# Substitutions in a minibinder against a peptidoglycan endopeptidase

The target was a peptidoglycan endopeptidase from Betaproteobacteria.

Target sequence: MHWSDRYLNRPYVPEVGDCASFAELVACEVLGIVPGLPGSHEDTLRAQAAQIARVKADFADRVAQPVEGHPVLLTSRGDLFHIGVMCQLAGEWWVLHADKSFGAVIRQRLRAMTMIDYKIEGFYRWKS

Starting binder sequence: MSVEEMSPKELAKERKRLIKEFKKLYKKFKKKGDKKNAKFTKRITKILEFDNVSDRYNTVKELKNARKRLKEFEAKA

A model of the two together, with the target as the first chain:
Amino acid sequence: MHWSDRYLNRPYVPEVGDCASFAELVACEVLGIVPGLPGSHEDTLRAQAAQIARVKADFADRVAQPVEGHPVLLTSRGDLFHIGVMCQLAGEWWVLHADKSFGAVIRQRLRAMTMIDYKIEGFYRWKS
Amino acid sequence: MSVEEMSPKELAKERKRLIKEFKKLYKKFKKKGDKKNAKFTKRITKILEFDNVSDRYNTVKELKNARKRLKEFEAKA
């Protein structure tokens, strides 16, 4: 049983359950860290992407390798940022993230992310 | 048939059916010029194609969610 299993299929809820809010929830519950991302009631992809860009600038340090429970930043077509949480299970790295298209939290193999239109921007560790 | 009652073979068949339905929606949205919903349905298709769960419990929940999303997008098509 991996700690990420209990998050799977949680509903995507705009503004309060989006990808950034979800990554912060995991940081709190799994790592005991409150990153402190600025709150936003904007549900546009552009506003969410701008908030996520703040993660790499102000709230996390870039690292060379994934860190369990810490964030990964991705870009999709249209160059909008997306954020997920790194999970190591079954001998490989997975990305746990709230996906707007699917409407739920999913967990996908890191090596498969480019096949669903993501590019990995970088791996990070939350500032504490 | 409810997803909870499906055998592993039936779950695999249901996944394939859902993929086909989302591909049909993608084509409809693309033809209408609805780029946003075309992108969403294409993405769901790829998520289903590249299996993202490893156990029966989570597979059942995934396919139930996909059925719900299919109905939501069909209403928009």

All structures and binding effects described here were computed rather than measured, and may be mistaken.

1. The first mutant carried F50A, in the binder's second helix, where the phenylalanine had rested against target M115 and I116. It scored above the starting sequence and became the working design. A50 reached only target M115, but binder I47 now met target I116, binder L48 met target F102, and binder D55 no longer sat near the like charge of target D5. Removing the bulky ring probably let the helix settle more comfortably on this hydrophobic surface.

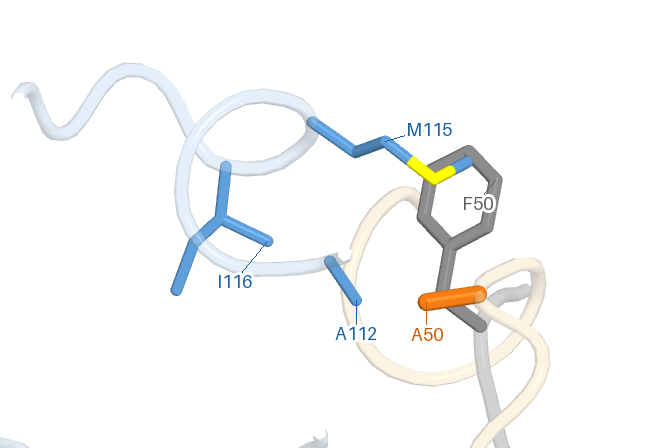
F50A beside target M115 and I116, with the old side chain gray, the new one orange and target residues blue. The close-ups each come from a single predicted structure, whose polar contacts are dashed; only those that persist from model to model count as bonds in the text.

2. R43Q/D51Y replaced two charged residues. Binder R43 had formed a salt bridge with target D99 and hydrogen bonds to Y118 and the I116 backbone, while D51, in the binder's loop, had paired with target R109. The calculation strongly disfavored this mutant. It could not be placed reliably on the target, so there were no new contacts to interpret. Losing the acid beside R109 may have contributed, but the two substitutions were not separated.

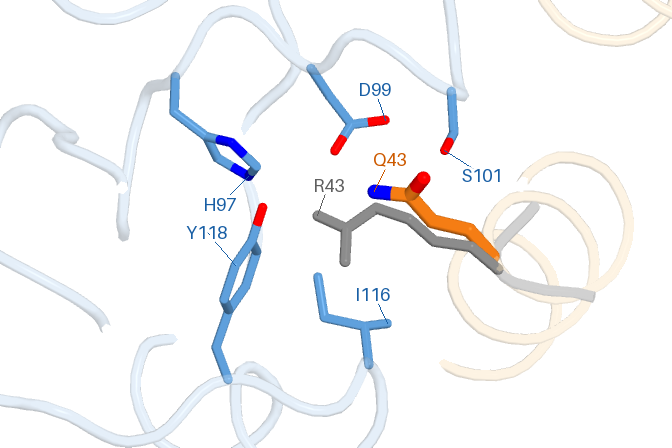
R43Q, with the mutant laid onto the earlier design's pose, near target D99, I116 and Y118.

3. N52D/D55E altered the loop between the second and third helices. Binder N52 had touched target Q108 and hydrogen-bonded to the R109 backbone, whereas binder D55 had no consistent partner. This mutant was expected to be a stronger binder, and both substitutions were carried forward. D52 formed a salt bridge with target R109, E55 lay against target W94, and binder S54 and N58 gained hydrogen bonds to target R109 and R107, respectively. Charge pairing and the longer reach of glutamate could each have helped.

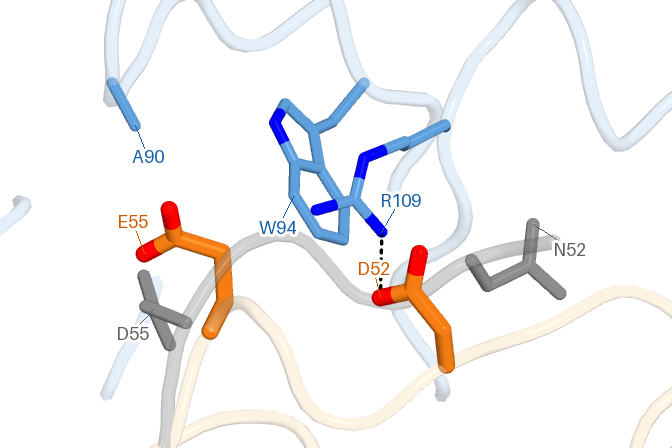
N52D/D55E near target W94 and R109, with the old binder laid onto the new pose.

4. In F40T/I47K, both sites lay on the second helix. F40 had contacted target K100 and S101, and I47 had nestled among target F102, I106, Q108 and I116. The mutant scored below the working design. T40 still touched S101, and K47 kept the isoleucine's neighbors without finding an acidic partner. A charge in such a largely nonpolar site was the likelier liability, although it was not tested alone.

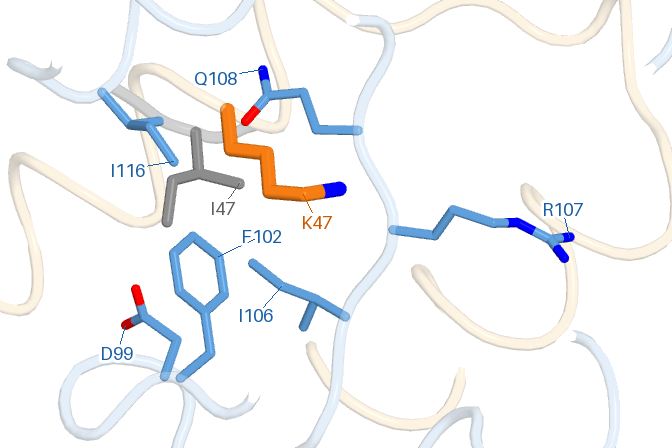
I47K among target F102, I106, Q108 and I116.

5. F40T appeared again in F40T/R43N/E62L. Binder F40 had lain against target K100 and S101, R43 had hydrogen-bonded to target Y118 and the I116 backbone, and E62, on the third helix, had touched target F102. The calculation favored the combination, which became the working design. T40 and N43 both contacted target S101, the asparagine through a hydrogen bond, and L62 reached target I106 as well as F102. Leucine plausibly suited that hydrophobic pair better than a carboxylate had, but the gain belonged to the set as a whole.

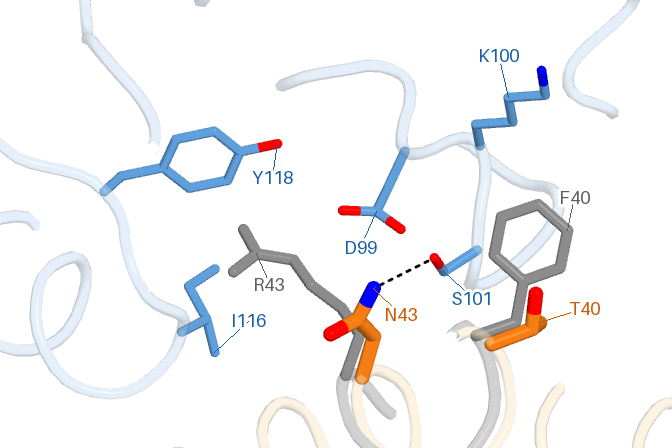
F40T/R43N with target K100, S101, I116 and Y118.

6. I47K/N58D/K61Q spanned both interface helices. I47 had been surrounded by target F102, I106 and I116, N58 had touched target W94 and hydrogen-bonded to the backbone and side chain of R107, and K61 had lain along target L8 and N9. The result was expected to be a much weaker binder. K47 formed a salt bridge with target D99 but left I106 and I116. D58 paired with target R107 but lost the backbone bond, and Q61 kept the lysine's neighbors. The new salt bridges apparently could not repay the lost nonpolar packing and backbone bonding.

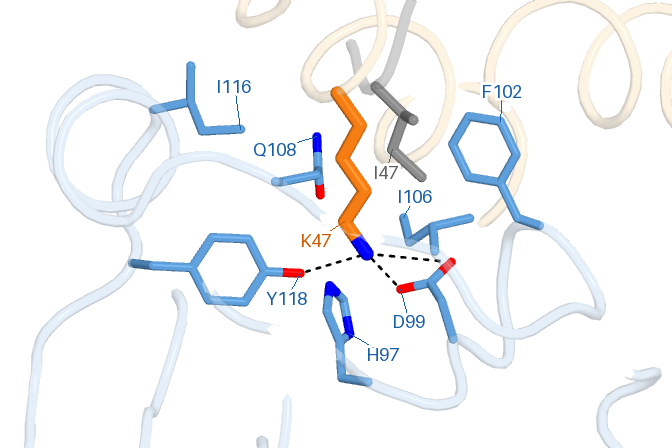
I47K with target D99, F102, I106, I116 and Y118.

7. D52E/L62W enlarged two binder side chains: the aspartate paired with target R109 and the leucine seated on target F102 and I106. It scored far below the working design. E52 bonded to R109 only through its own backbone, and W62 touched F102 without reaching I106. The salt bridge may have depended on the shorter acid, and the indole may have been too large for the leucine's place.

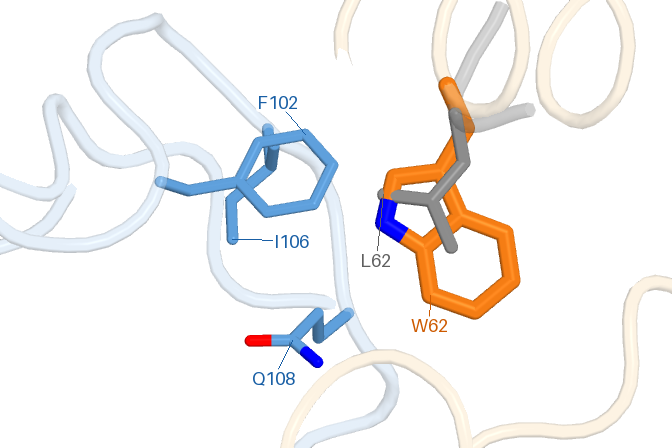
L62W next to target F102, I106 and Q108.

8. The next mutant was E49R/S54N/E55K. Binder E49 had only grazed target M115, S54 had hydrogen-bonded to target R109, and E55 had leaned on target W94. The calculation showed no real preference, and the working design was retained. R49 stayed peripheral and N54 had no lasting contact, while K55 kept W94 and added a salt bridge to target E92. Gains and losses may have cancelled, or these positions may simply have mattered little.

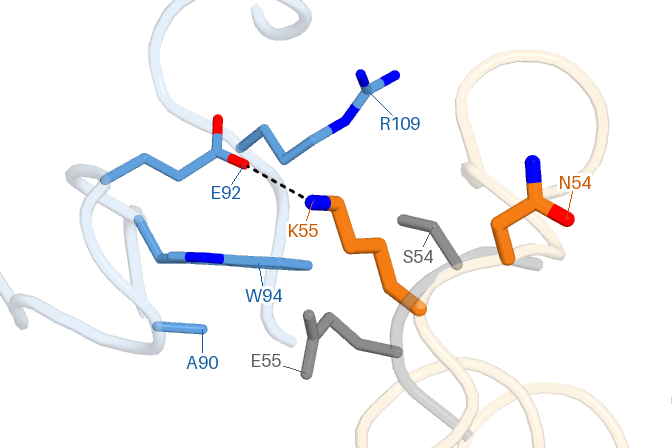
S54N/E55K near target E92, W94 and R109.

9. I44Q/E55N/L62F changed an isoleucine that had touched target S101 and F102, the glutamate on target W94, and the leucine on target F102 and I106. This mutant was heavily disfavored by the calculation. Q44 retained F102 and N55 retained W94, but F62 made no stable contact with the target, and binder A66 also came away from F102. Poorer hydrophobic packing around that ring was a likely cause.

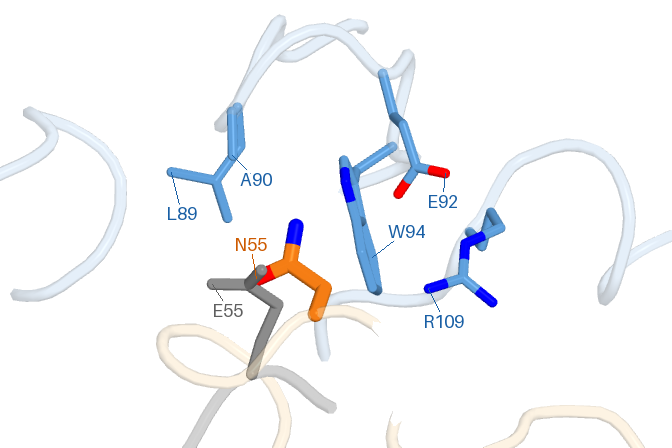
E55N with target A90, E92 and W94.

10. N58D/A66L/R69F lay wholly on the third helix. N58 had hydrogen-bonded to target R107, A66 had sat against target F102, and R69 had bonded to the target backbone at S101 and F102. The mutant scored far below the working design, and no dependable bound arrangement emerged. Neither the aspartate nor the phenylalanine side chain can normally donate a hydrogen bond, and leucine might have crowded F102, but these explanations remained conjecture.

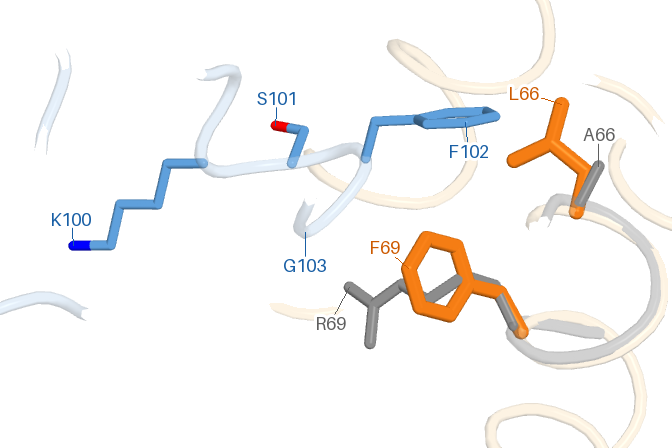
A66L/R69F near target S101 and F102, with the mutant laid onto the earlier design's pose.

11. The single substitution N43S shortened a binder residue that had hydrogen-bonded to target S101. It scored about level with the working design and was not adopted. S43 only brushed S101, and the other contacts were unchanged. The asparagine's hydrogen bond therefore seemed to contribute little.

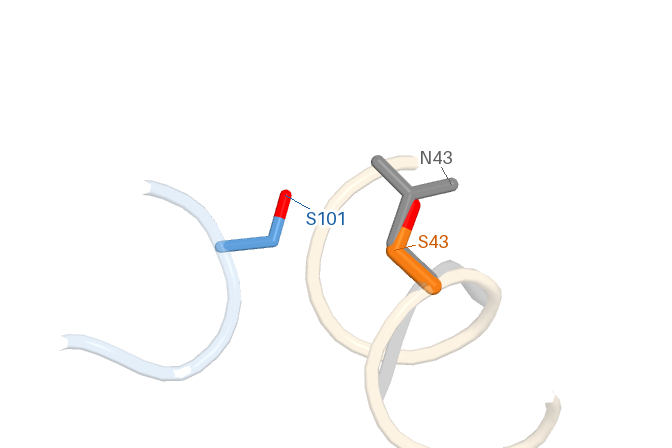
N43S beside target S101.

12. N43Y/N58E replaced the asparagines that had bonded to target S101 and R107, respectively. A much weaker binder was expected from this pair. Y43 hydrogen-bonded to target D99, and E58 formed a salt bridge with target R107 but no longer bonded to its backbone. Meanwhile binder L62 lost target I106 and binder A66 lost target F102. Accommodating the longer side chains may have loosened the hydrophobic center of the interface.

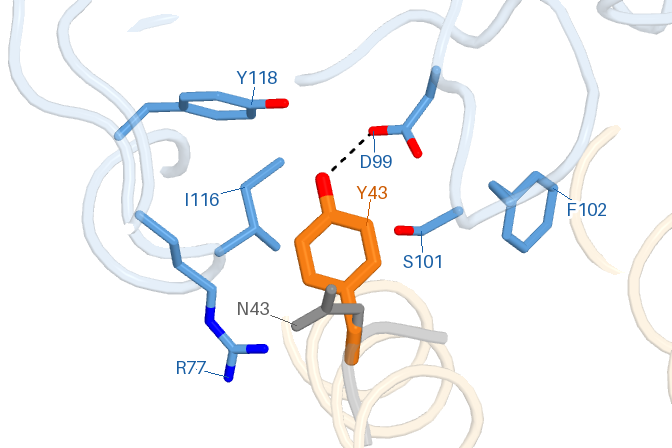
N43Y among target D99, S101 and I116.

13. In T40N/N58Y/K61Q, the old threonine had touched target S101, the asparagine target W94 and R107, and the lysine target L8 and N9. The calculation disfavored the mutant. N40 and Q61 added hydrogen bonds to target S101 and N9, and Y58 kept the bond to the R107 backbone while losing the one to its side chain. Binder L62 again parted from target I106. Those losses may have outweighed the added polar contacts, which must compete with water.

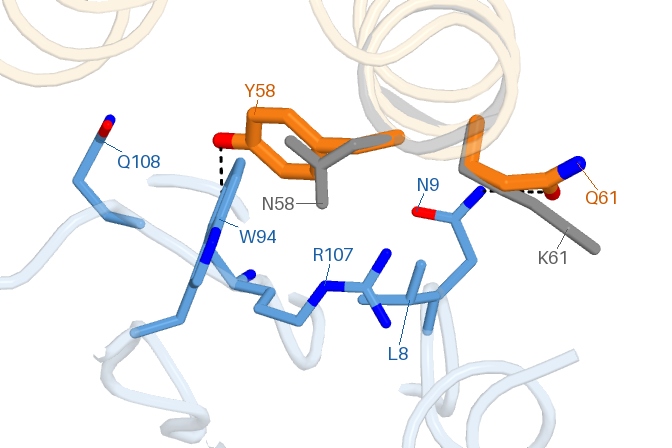
N58Y/K61Q with target L8, N9, W94 and R107.

14. Y57N removed a ring on the third helix that had lain against target D5 and L8. The mutant was expected to bind about as well as the working design, which stayed in place. N57 hydrogen-bonded to target D5, and binder K61 lost its packing against target N9. Either an aromatic contact or a small polar one seemed acceptable at this position.

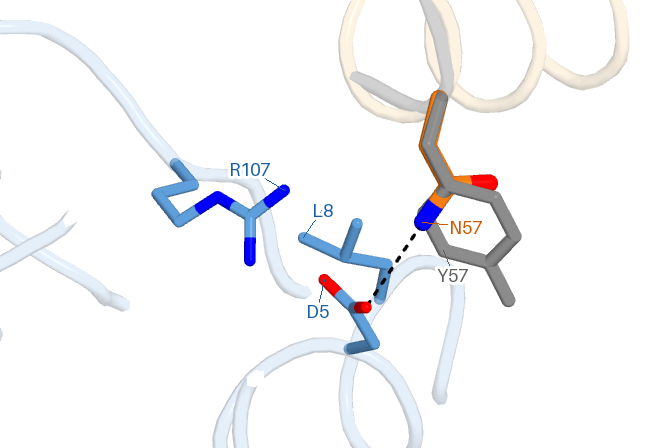
Y57N beside target D5 and L8.

15. D52Q/N58W/K61L altered the binder's salt-bridge partner for target R109, its hydrogen-bond partner for target R107, and the lysine along target L8 and N9. It scored far below the working design. Q52 had no persistent contact, W58 kept the R107 backbone bond but left target W94 for L8 and I106, and L61 lost the backbone bond to target N9. Binder S54 also released R109, and binder L62 lost I106. A detached loop and competition from the tryptophan for I106 were both plausible causes.

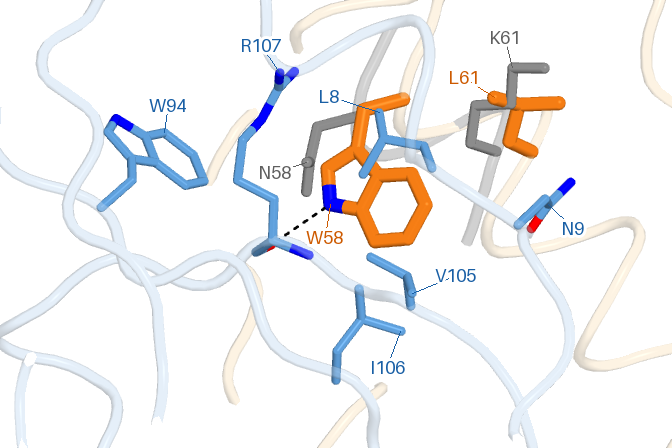
N58W/K61L near target L8, N9, W94, I106 and R107.

16. I44G/L62F changed two binder neighbors of target F102: the isoleucine had also touched target S101, and the leucine target I106. The calculation disfavored this mutant by a wide margin and gave no trustworthy placement for it. Glycine removes a packing side chain and tends to destabilize helices, and L62F had fitted poorly in mutant 9, so either could have been responsible.

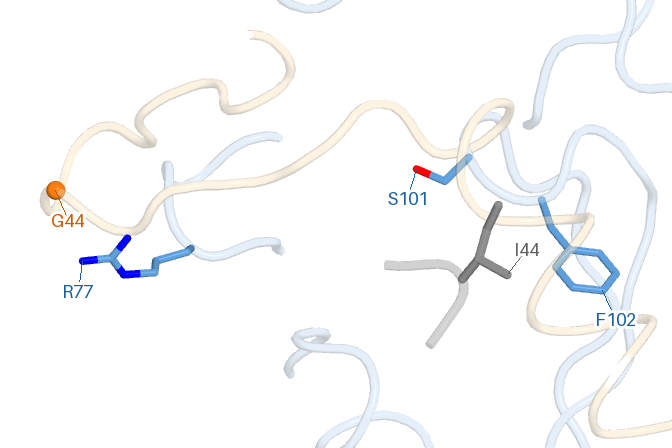
I44G near target S101 and F102, with the mutant laid onto the earlier design's pose.

The best design overall was mutant 5, which carried F40T/R43N/F50A/N52D/D55E/E62L relative to the start. It scored far above the starting binder, and its interface was predicted with confidence.

Final binder sequence: MSVEEMSPKELAKERKRLIKEFKKLYKKFKKKGDKKNAKTTKNITKILEADDVSERYNTVKLLKNARKRLKEFEAKA

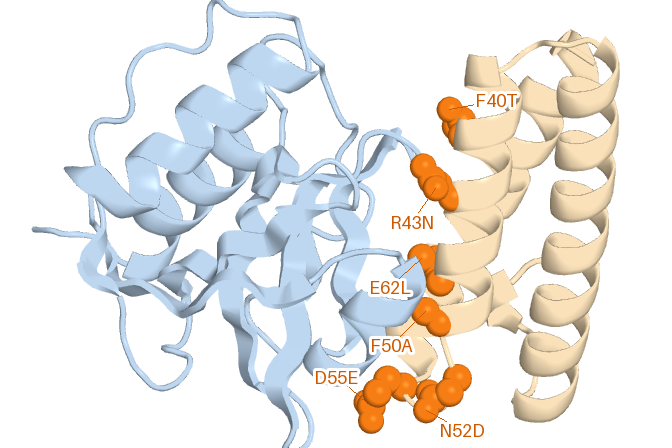
The whole final complex, with the target pale blue, the binder pale orange and the side chains that differ from the start as orange spheres.

The predictions favored aliphatic side chains over target F102, I106, M115 and I116: isoleucine at binder positions 44 and 47, leucine at 62 and alanine at 50 and 66. Around that patch they favored D52 paired with target R109, N58 bonded to target R107, and R69 bonded to the target backbone at S101 and F102. Only F50A was an improvement in isolation, so the other preferences were inferred from combinations. Binder position 43 accepted asparagine or serine, and positions 49, 54, 55 and 57 tolerated some polar or charged replacements.

The calculation disfavored phenylalanine at binder position 50 and every combination with lysine at 47, an aromatic ring at 62, glutamine or glycine at 44, or a replacement for D52 or N58. New salt bridges and hydrogen bonds did not rescue any mutant in which binder position 47 or 62 lost contact with target I106.